The target was a colicin immunity domain-containing protein from Campylobacter.

Target sequence: MMILLNTINGSSFVIYNNFLTLMKDFANDKIDASTYQTQFFKLLHKNDGFFNNYYDVMQSLFYDVEEYCPIKELRNAGEIDEIALKNSTINTLNQIKP

Starting antibody Fv, numbered sequentially along each chain: VH: QVQLVQSGAEMKKPGSSVKVSCKASGGSINVRMTDWVRQAPGQGLEWMGGILARFDFEKYAEKFQGRLTITADRATNTAYMELSSLRFEDTAIYYCARRSGNKSSRYTFGYWGQGTLVTVSS VL: DIVMTQSPLSLPVTPGEPASISCRSNQSLLASDGNNLLNWYLQRPGQSPQVLIYFASNRIPGVPDRFSGSGSGTDFTLKISRVEAEDVGVYYCMQTKQWTRTFGPGTKVDIK

A model of the two together, with the target as the first chain:
């Protein structure tokens, strides 16, 4: 499913309804890591069907998205930066076969 | 290190609700899922659900869907579970548990509260 | 849900002797990355559970090396090479292949 762009109160929001599209957009630098993180959990809460079908590989990605912290000085042990999150996302995409 | 301290034992009647708290210290509830696991007398462990507070993301075992609500108060670093429409078979020790933050052991419940006995009797 | 079973349910042991606990699942726990998504927990009398093993065979730091896990797919084993008094308690396997974590029924290890 494709990105649906909605305008609410004069602001534009990126809305995702498909995990592959969300992951590919982040992997291709179309969205930043903070947007990716926020939209990942919104999508998971709204519709977890794809996630459940690929649970064994998506579970690892879930933890990496959970542990992303953009600011090095605020990053706790075990938290990761954008580079690590992108590598994890690309690795997950490579493991998923349509 | 991370500690989870739960609220005290509860005595409840059938049909009522119970709310159990789990206060974390040494680690934020915002950055790891907090899960609830119960243990009926003389029985094994049963996963109930969990919450990732930062993202308002919660997941429940199908068995508890509709009766269980898991919430969190980020300001007090405390997670809660509320189980409604209590039955005799809901008598159990209720544990909160926190997922491990170590990348190699993330799939585990690394930290556990001391447990809260909830007794349901007429 | 994935159903987990364990045998034996009760295991009396003599201190210093080995112990072996079996865990079975009704579905494969082998992930596409080659890891078996199984944990082992110990609950000592009057205590909360504690994790011993993840990915079927990897010890949590601080767990004594007398504990070892093995197996793949649907059949798993936890071994204690030489049982000590502190090893008394109930051992649970738990699968992490699905959102709904399910535990085995437990194996009570006791000194006899």
């Amino acid at each position: 499913m494709m990105i649906l762009l909605n305008t609410i109160n004069g602001s534009s929001f990126v809305i995702y309804n498909n995990f592959l599209t969300l992951m590919k957009d982040f992997a291709n630098d179309k969205i930043d890591a903070s947007t990716y993180q926020t939209q990942f959990f919104k999508l998971l809460h709204k519709n977890d069907g794809f996630f459940n079908n690929y649970y064994d590989v998506m579970q690892s990605l879930f933890y990496d998205v959970e542990e992303y912290c953009p600011i090095k000085e605020l990053r706790n042990a075990g938290e990761i930066d954008e580079i690590a999150l992108k590598n994890s996302t690309i690795n997950t995409l490579n493991q998923i076969k349509p | 290190q991370v500690q989870l301290v739960q609220s005290g034992a509860e005595m409840k009647k059938p049909g009522s609700s119970v709310k159990v708290s789990c206060k974390a210290s040494g680690g934020s509830i915002n950055v790891r899922m907090t899960d609830w696991v119960r243990q009926a007398p003389g029985q094994g462990l049963e996963w109930m659900g969990g919450i990732l507070a930062r993202f308002d993301f919660e997941k429940y075992a199908e068995k508890f869907q509709g009766r269980l609500t898991i919430t969190a108060d980020r300001a007090t670093n405390t997670a809660y579970m509320e189980l409604s429409s209590l039955r005799f078979e809901d008598t159990a020790i209720y544990y909160c548990a926190r997922r491990s933050g170590n990348k190699s052991s993330r799939y585990t419940f690394g930290y556990w509260g001391q447990g809260t006995l909830v007794t349901v009797s007429s | 849900d994935i159903v987990m079973t364990q045998s034996p349910l009760s295991l009396p042991v003599t201190p210093g002797e080995p112990a072996s606990i079996s865990c079975r699942s009704n579905q494969s726990l082998l992930a596409s990355d080659g890891n078996n998504l199984l944990n082992w927990y110990l609950q000592r009398p009057g205590q909360s559970p504690q994790v011993l093993i993840y990915f079927a065979s990897n010890r949590i730091p601080g767990v004594p090396d007398r504990f070892s896990g093995s197996g793949s797919g649907t059949d798993f084993t936890l071994k204690i090479s030489r049982v000590e008094a502190e090893d008394v308690g109930v051992y649970y396997c738990m699968q992490t292949k699905q959102w709904t974590r399910t535990f085995g029924p437990g194996t009570k290890v006791d000194i006899k």

All structures and binding effects described here were computed rather than measured, and they could be mistaken.

## Round 1: heavy-chain 57 and 107, light-chain 33

The variant with heavy-chain F to V at position 57, heavy-chain Y to Q at position 107 and light-chain D to T at position 33 was predicted to perform far worse against the target than the starting design, and was discarded.

In CDR-H2, F57 had rested against the target's F41, L44, H45 and F62, a largely nonpolar patch suited to a broad ring. In CDR-H3, Y107 had lain against target Q59 and Y63, while D33 in CDR-L1 only grazed target Q95. The variant could not be placed reliably on the target. Losing two aromatic rings was a plausible cause, though their effects could not be separated.

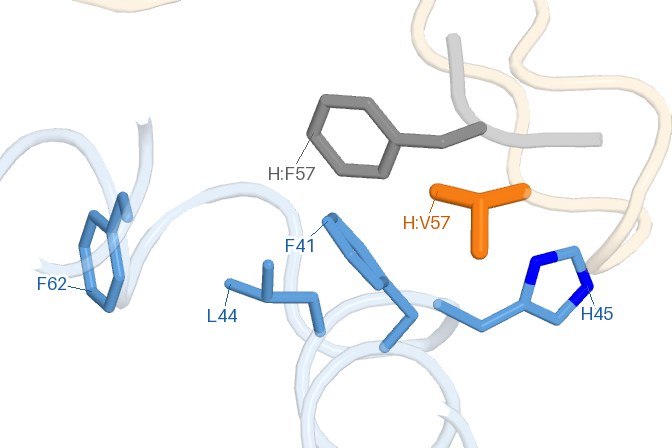
Heavy-chain F to V at position 57 is shown near target F41, L44, H45 and F62, with the old side chain gray, the new one orange and target residues blue. These views use one predicted model apiece and draw its polar contacts as dashes; the discussion ignores those that don't recur across predictions.

## Round 2: heavy-chain 107, light-chain 31 and 101

Relative to the running best, heavy-chain Y to N at position 107, with light-chain A to G at position 31 and R to K at position 101, seemed in the prediction to strongly disfavor complex formation.

N107 packed against and hydrogen-bonded to target Y63, but lacked tyrosine's contact with Q59. G31 barely reached target D56, and neighboring light-chain S32 lost a hydrogen bond to that residue. In CDR-L3, R101 had hydrogen-bonded to target Y55, Q59 and Y63, whereas lysine only brushed Y55. With contacts thinning in several places, no single mutation could be blamed, and the starting design stayed.

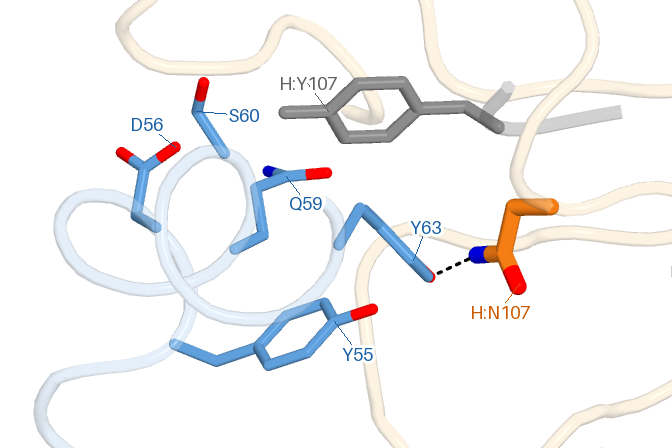
Heavy-chain Y to N at position 107 is shown with target Y55, D56, Q59, S60 and Y63.

## Round 3: heavy-chain 52

This round examined heavy-chain L to I at position 52, which enhanced predicted binding and became the running best.

In CDR-H2, leucine had packed against target F41 and E66. Isoleucine kept both and added F62. It is just as nonpolar but branches closer to the backbone, a shape that probably fitted the two target rings better. Elsewhere, heavy-chain R99 traded a hydrogen bond to target Y63 for a salt bridge with E66, light-chain W99 gained contact with target L44, and heavy-chain M33 lost contact with target F62.

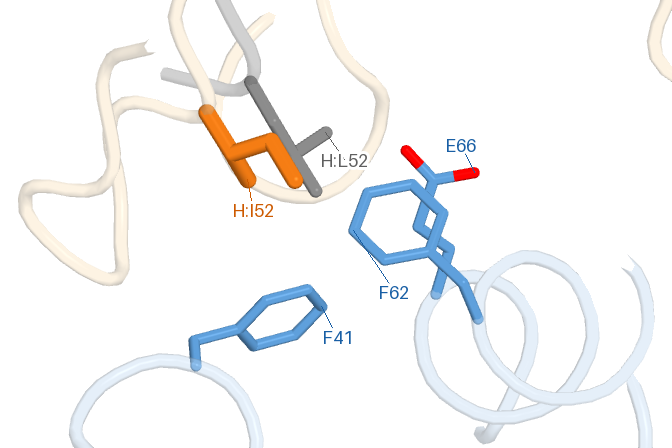
Heavy-chain L to I at position 52 is shown with target F41, F62 and E66.

## Round 4: heavy-chain 99

As I read the prediction, heavy-chain R to K at position 99 was a large loss for binding, and it was not kept.

Lysine preserved this CDR-H3 residue's packing against target Y63 but not its salt bridge with E66. Heavy-chain R106 also lost a hydrogen bond to target S60. Both side chains are positive, but lysine is shorter and offers fewer hydrogen-bonding directions, so in these surroundings it apparently could not engage the glutamate.

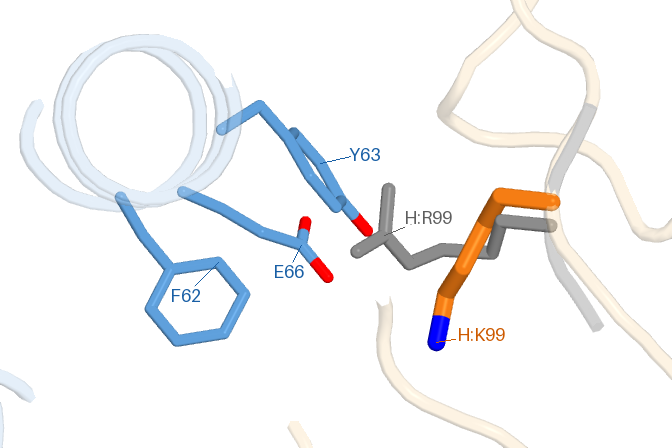
Heavy-chain R to K at position 99 is shown with target F62, Y63 and E66.

## Round 5: heavy-chain 107

With heavy-chain Y to I at position 107, predicted binding deteriorated sharply, and tyrosine stayed.

The contacts with target Q59 and Y63 gave way to a complex too uncertain to interpret. Because this mutation came alone, it suggested that a nonpolar side chain was not enough here. Tyrosine's flat ring, its hydroxyl or both may have mattered.

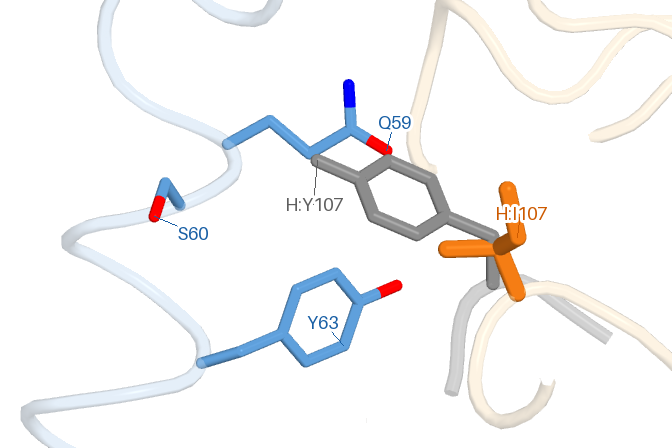
Heavy-chain Y to I at position 107 is shown with target Q59, S60 and Y63.

## Round 6: heavy-chain 55

For the complex, heavy-chain F to E at position 55 was computed to be a strongly affinity-reducing change, and it was dropped.

F55 in CDR-H2 had covered target Q37, T38 and F41. The glutamate variant had no dependable binding geometry. It presumably suffered from removing a ring from that surface and bringing negative charge near acidic target residues such as E66.

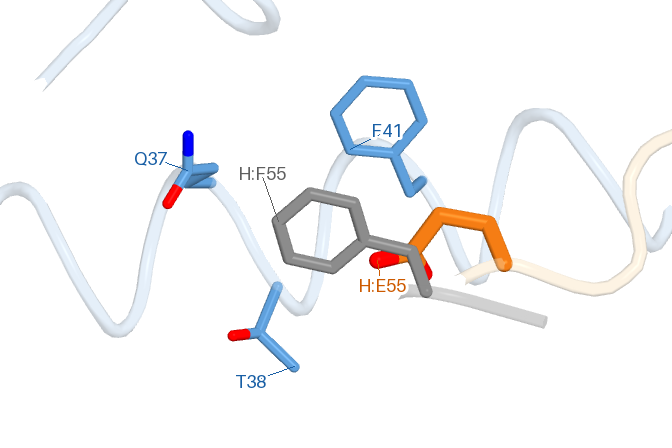
Heavy-chain F to E at position 55 is shown with target Q37, T38 and F41.

## Round 7: heavy-chain 99 and 106, light-chain 98

The variant with heavy-chain R to Q at position 99, heavy-chain R to G at position 106 and light-chain Q to E at position 98 was predicted to perform far worse than the running best.

Neutral Q99 packed against and hydrogen-bonded to target Y63, but gave up the E66 salt bridge. R106 in CDR-H3 had hydrogen-bonded to target S60, packed against Y63 and formed salt bridges with D64 and E67. Glycine made no lasting contact. Light-chain position 98 in CDR-L3 only skimmed target Y55 either way. Stripping positive charge from an acidic patch was the likeliest explanation, and none of the mutations was kept.

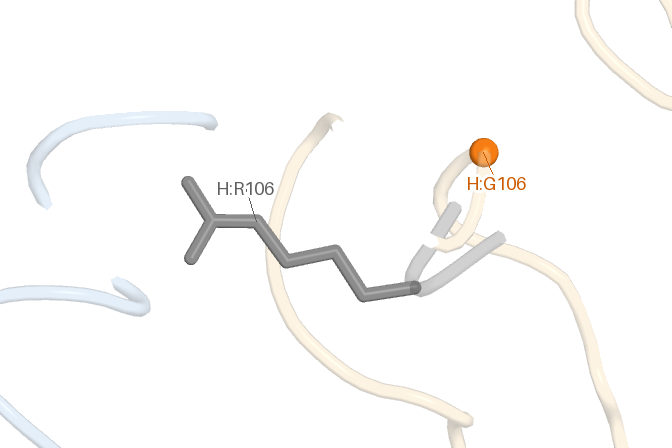
Heavy-chain R to G at position 106 is shown with the old binder laid onto the new pose, with no target residue near enough to draw.

## Round 8: heavy-chain 32, 52 and 57

Together, heavy-chain R to D at position 32, I to Y at position 52 and F to Y at position 57 were predicted to strongly disfavor complex formation, so the running best stood.

R32 in CDR-H1 had packed against target E66 and formed a salt bridge with E67, where aspartate would be expected to repel. Tyrosine added bulk at position 52, beside target F41 and F62, and a hydroxyl at position 57, against the same nonpolar patch. No trustworthy complex emerged to distinguish these possibilities.

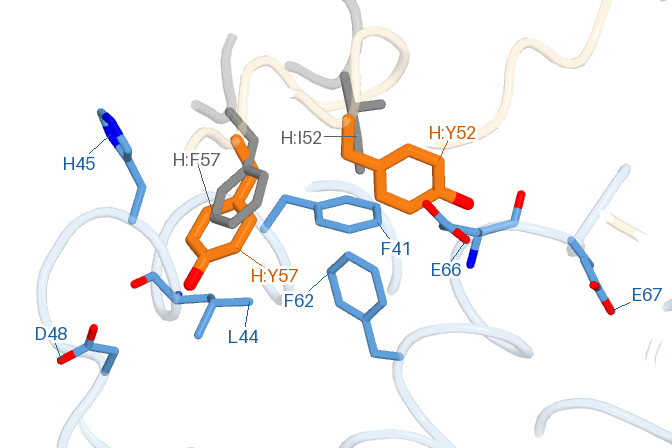
Heavy-chain F to Y at position 57 and I to Y at position 52 are shown on the earlier design's pose, with target F41, L44, H45, D48, F62, E66 and E67.

## Round 9: heavy-chain 101 and 103, light-chain 101

This round examined heavy-chain G to L at position 101, heavy-chain K to R at position 103 and light-chain R to K at position 101. They enhanced predicted binding, and all were carried forward.

In the running best, K103 in CDR-H3 had no stable target contact. Arginine formed salt bridges with target D64 and E67 and packed against the loop residues G78 and I80. Heavy-chain R32, R99 and R106 also gained contacts with target E67. Heavy-chain L101 merely grazed target A77 and G78, while light-chain K101 kept the hydrogen bond to target Y55 but lost those to Q59 and Y63. R103 looked like the main contributor, although it was never tested alone.

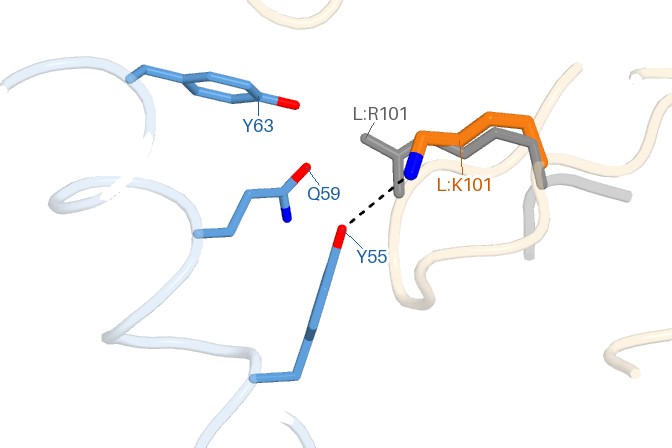
Light-chain R to K at position 101 is shown with target Y55, Q59 and Y63.

## Round 10: light-chain 31

By my reading, light-chain A to H at position 31 made little difference to predicted binding, and alanine stayed.

By now, alanine in CDR-L1 made only slight contact with target D56. Histidine packed against it and hydrogen-bonded to its backbone. The contacts did not explain the lack of benefit, though a new hydrogen bond often only replaces one made with water.

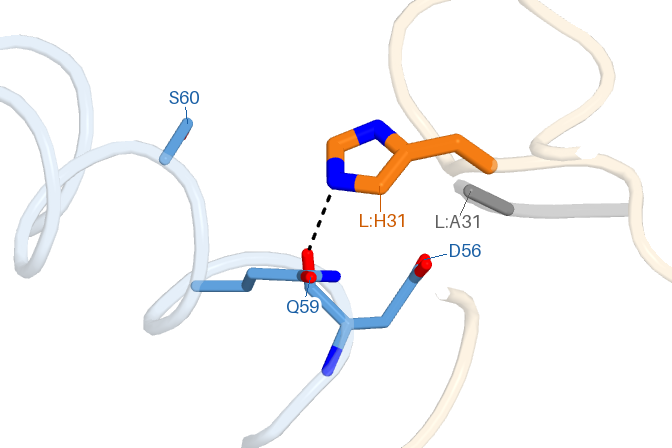
Light-chain A to H at position 31 is shown with target D56, Q59 and S60.

## Round 11: heavy-chain 55, 99 and 101

With heavy-chain F to L at position 55, R to K at position 99 and L to M at position 101, modelled binding deteriorated, and the set was discarded.

L55 still packed against target Q37 and F41 but no longer reached T38. K99 hydrogen-bonded to target Y63, without arginine's packing there or its salt bridges to E66 and E67. M101 stayed as peripheral as leucine had been. Either the smaller nonpolar surface or the missing salt bridges could have accounted for the decline.

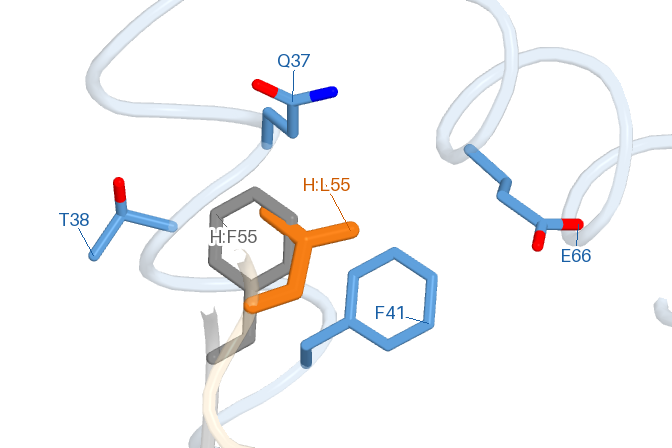
Heavy-chain F to L at position 55 is shown with target Q37, T38, F41 and E66.

## Round 12: heavy-chain 31, light-chain 31 and 32

Heavy-chain V to T at position 31, with light-chain A to G at position 31 and S to T at position 32, was predicted to be roughly affinity-neutral, leaving the running best unchanged.

Heavy-chain position 31 only brushed target E66 before and after, as light-chain position 31 did D56. Light-chain T32 kept serine's backbone hydrogen bond to target D56 and added packing against V57, while light-chain K97 gained contact with D56. These CDR1 positions seemed to sit at a tolerant edge of the interface.

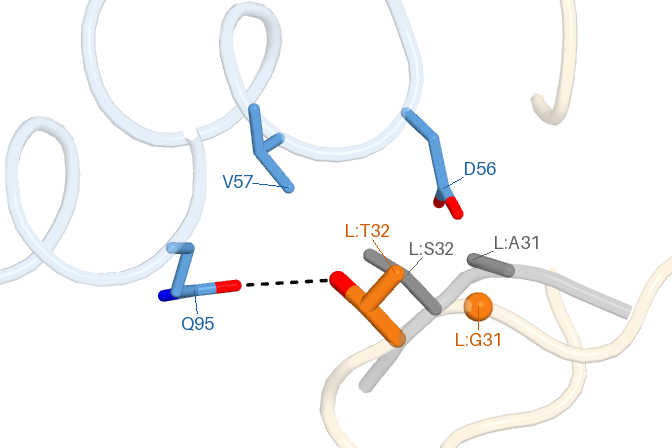
Light-chain S to T at position 32 and A to G at position 31 are shown with target D56, V57 and Q95.

## Round 13: heavy-chain 32 and 99, light-chain 32

The variant with heavy-chain R to P at position 32, heavy-chain R to K at position 99 and light-chain S to N at position 32 was predicted to outperform the running best, and replaced it.

P32 kept contact with target E66 but not E67. Unlike in rounds 4 and 11, K99 retained both the packing against target Y63 and the salt bridges, here with E66 and E67. N32 lost the backbone hydrogen bond to target D56, while light-chain K97 gained packing there. The contacts did not clearly explain the improvement. Proline may have stiffened CDR-H1 or eased crowding among positive charges, but no mutation could be credited alone. Lysine at position 99 evidently depended on its surroundings.

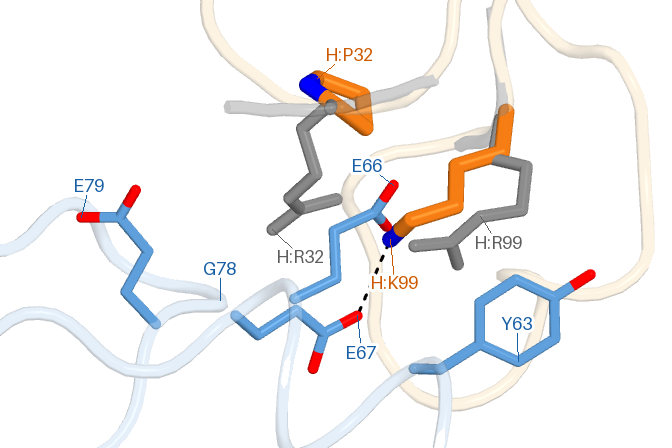
Heavy-chain R to K at position 99 and R to P at position 32 are shown with target Y63, E66, E67, G78 and E79.

## Round 14: heavy-chain 52, light-chain 97 and 101

Relative to the running best, heavy-chain I to T at position 52, with light-chain K to F at position 97 and K to V at position 101, appeared in the model to strongly disfavor complex formation, and was not adopted.

The smaller, polar T52 gained a hydrogen bond to target E66 but lost the F62 contact. In CDR-L3, F97 packed against target D56 without lysine's salt bridge, and V101 lost the hydrogen bond to Y55. Heavy-chain P32, F55 and E58 also shed contacts. Small gains by heavy-chain V31 and light-chain N32 apparently could not offset these losses.

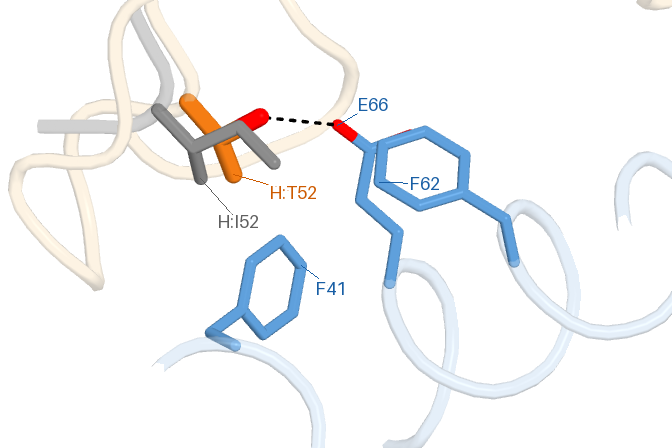
Heavy-chain I to T at position 52 is shown with target F41, F62 and E66.

## Round 15: heavy-chain 55, 101 and 107

This round examined heavy-chain F to R at position 55, L to T at position 101 and Y to F at position 107. Predicted binding was greatly diminished, and they were discarded.

R55 lost target T38 but gained a backbone hydrogen bond to H45 and a salt bridge with E66, which heavy-chain R54 also engaged. Meanwhile, heavy-chain F57 lost target F41 and F62, and heavy-chain M33 lost its backbone hydrogen bond to E66. T101 remained marginal, and F107 kept tyrosine's contacts while adding target S60. The new charge pairs may have come at the expense of aromatic packing, though the missing hydroxyl at position 107 could also have mattered.

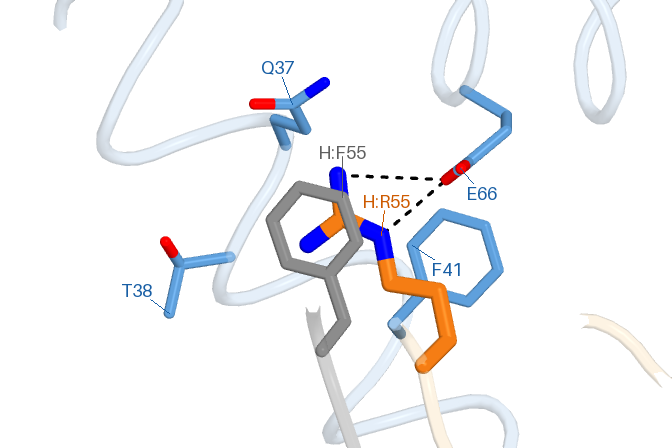
Heavy-chain F to R at position 55 is shown with target Q37, T38, F41 and E66.

## The resulting design and the target's preferences

The best design came from round 13. It had a confidently modelled interface and was predicted to bind far better than the start. It carried heavy-chain P32, I52, K99, L101 and R103, and light-chain N32 and K101.

Final sequence: VH: QVQLVQSGAEMKKPGSSVKVSCKASGGSINVPMTDWVRQAPGQGLEWMGGIIARFDFEKYAEKFQGRLTITADRATNTAYMELSSLRFEDTAIYYCARKSLNRSSRYTFGYWGQGTLVTVSS VL: DIVMTQSPLSLPVTPGEPASISCRSNQSLLANDGNNLLNWYLQRPGQSPQVLIYFASNRIPGVPDRFSGSGSGTDFTLKISRVEAEDVGVYYCMQTKQWTKTFGPGTKVDIK

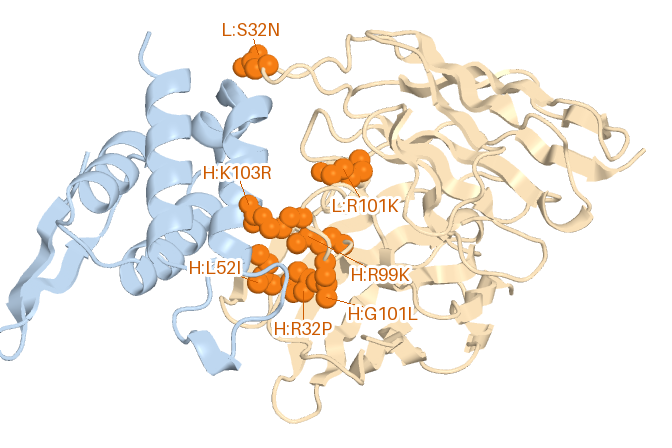
The whole final complex is shown with the target pale blue, the binder pale orange and side chains that differ from the start as orange spheres.

The predictions favored nonpolar cover for the target's helical surface around F41, L44 and F62, supplied by heavy-chain I52, F55 and F57 and the never-mutated light-chain W99. They favored tyrosine at heavy-chain position 107, against target Q59 and Y63.

They also favored positive side chains facing target D64, E66 and E67: arginine at heavy-chain positions 103 and 106, and arginine or lysine at 99, provided it held its salt bridges. Heavy-chain K59 paired with target D48, and light-chain K97 and K101 engaged D56 and Y55. Position 31 in both chains appeared tolerant but offered little gain.

The changes to avoid, according to the predictions, were replacing the interface's aromatic rings, removing salt bridges from CDR-H3, adding negative charge near the acidic patch, and trading nonpolar packing for extra polar contacts.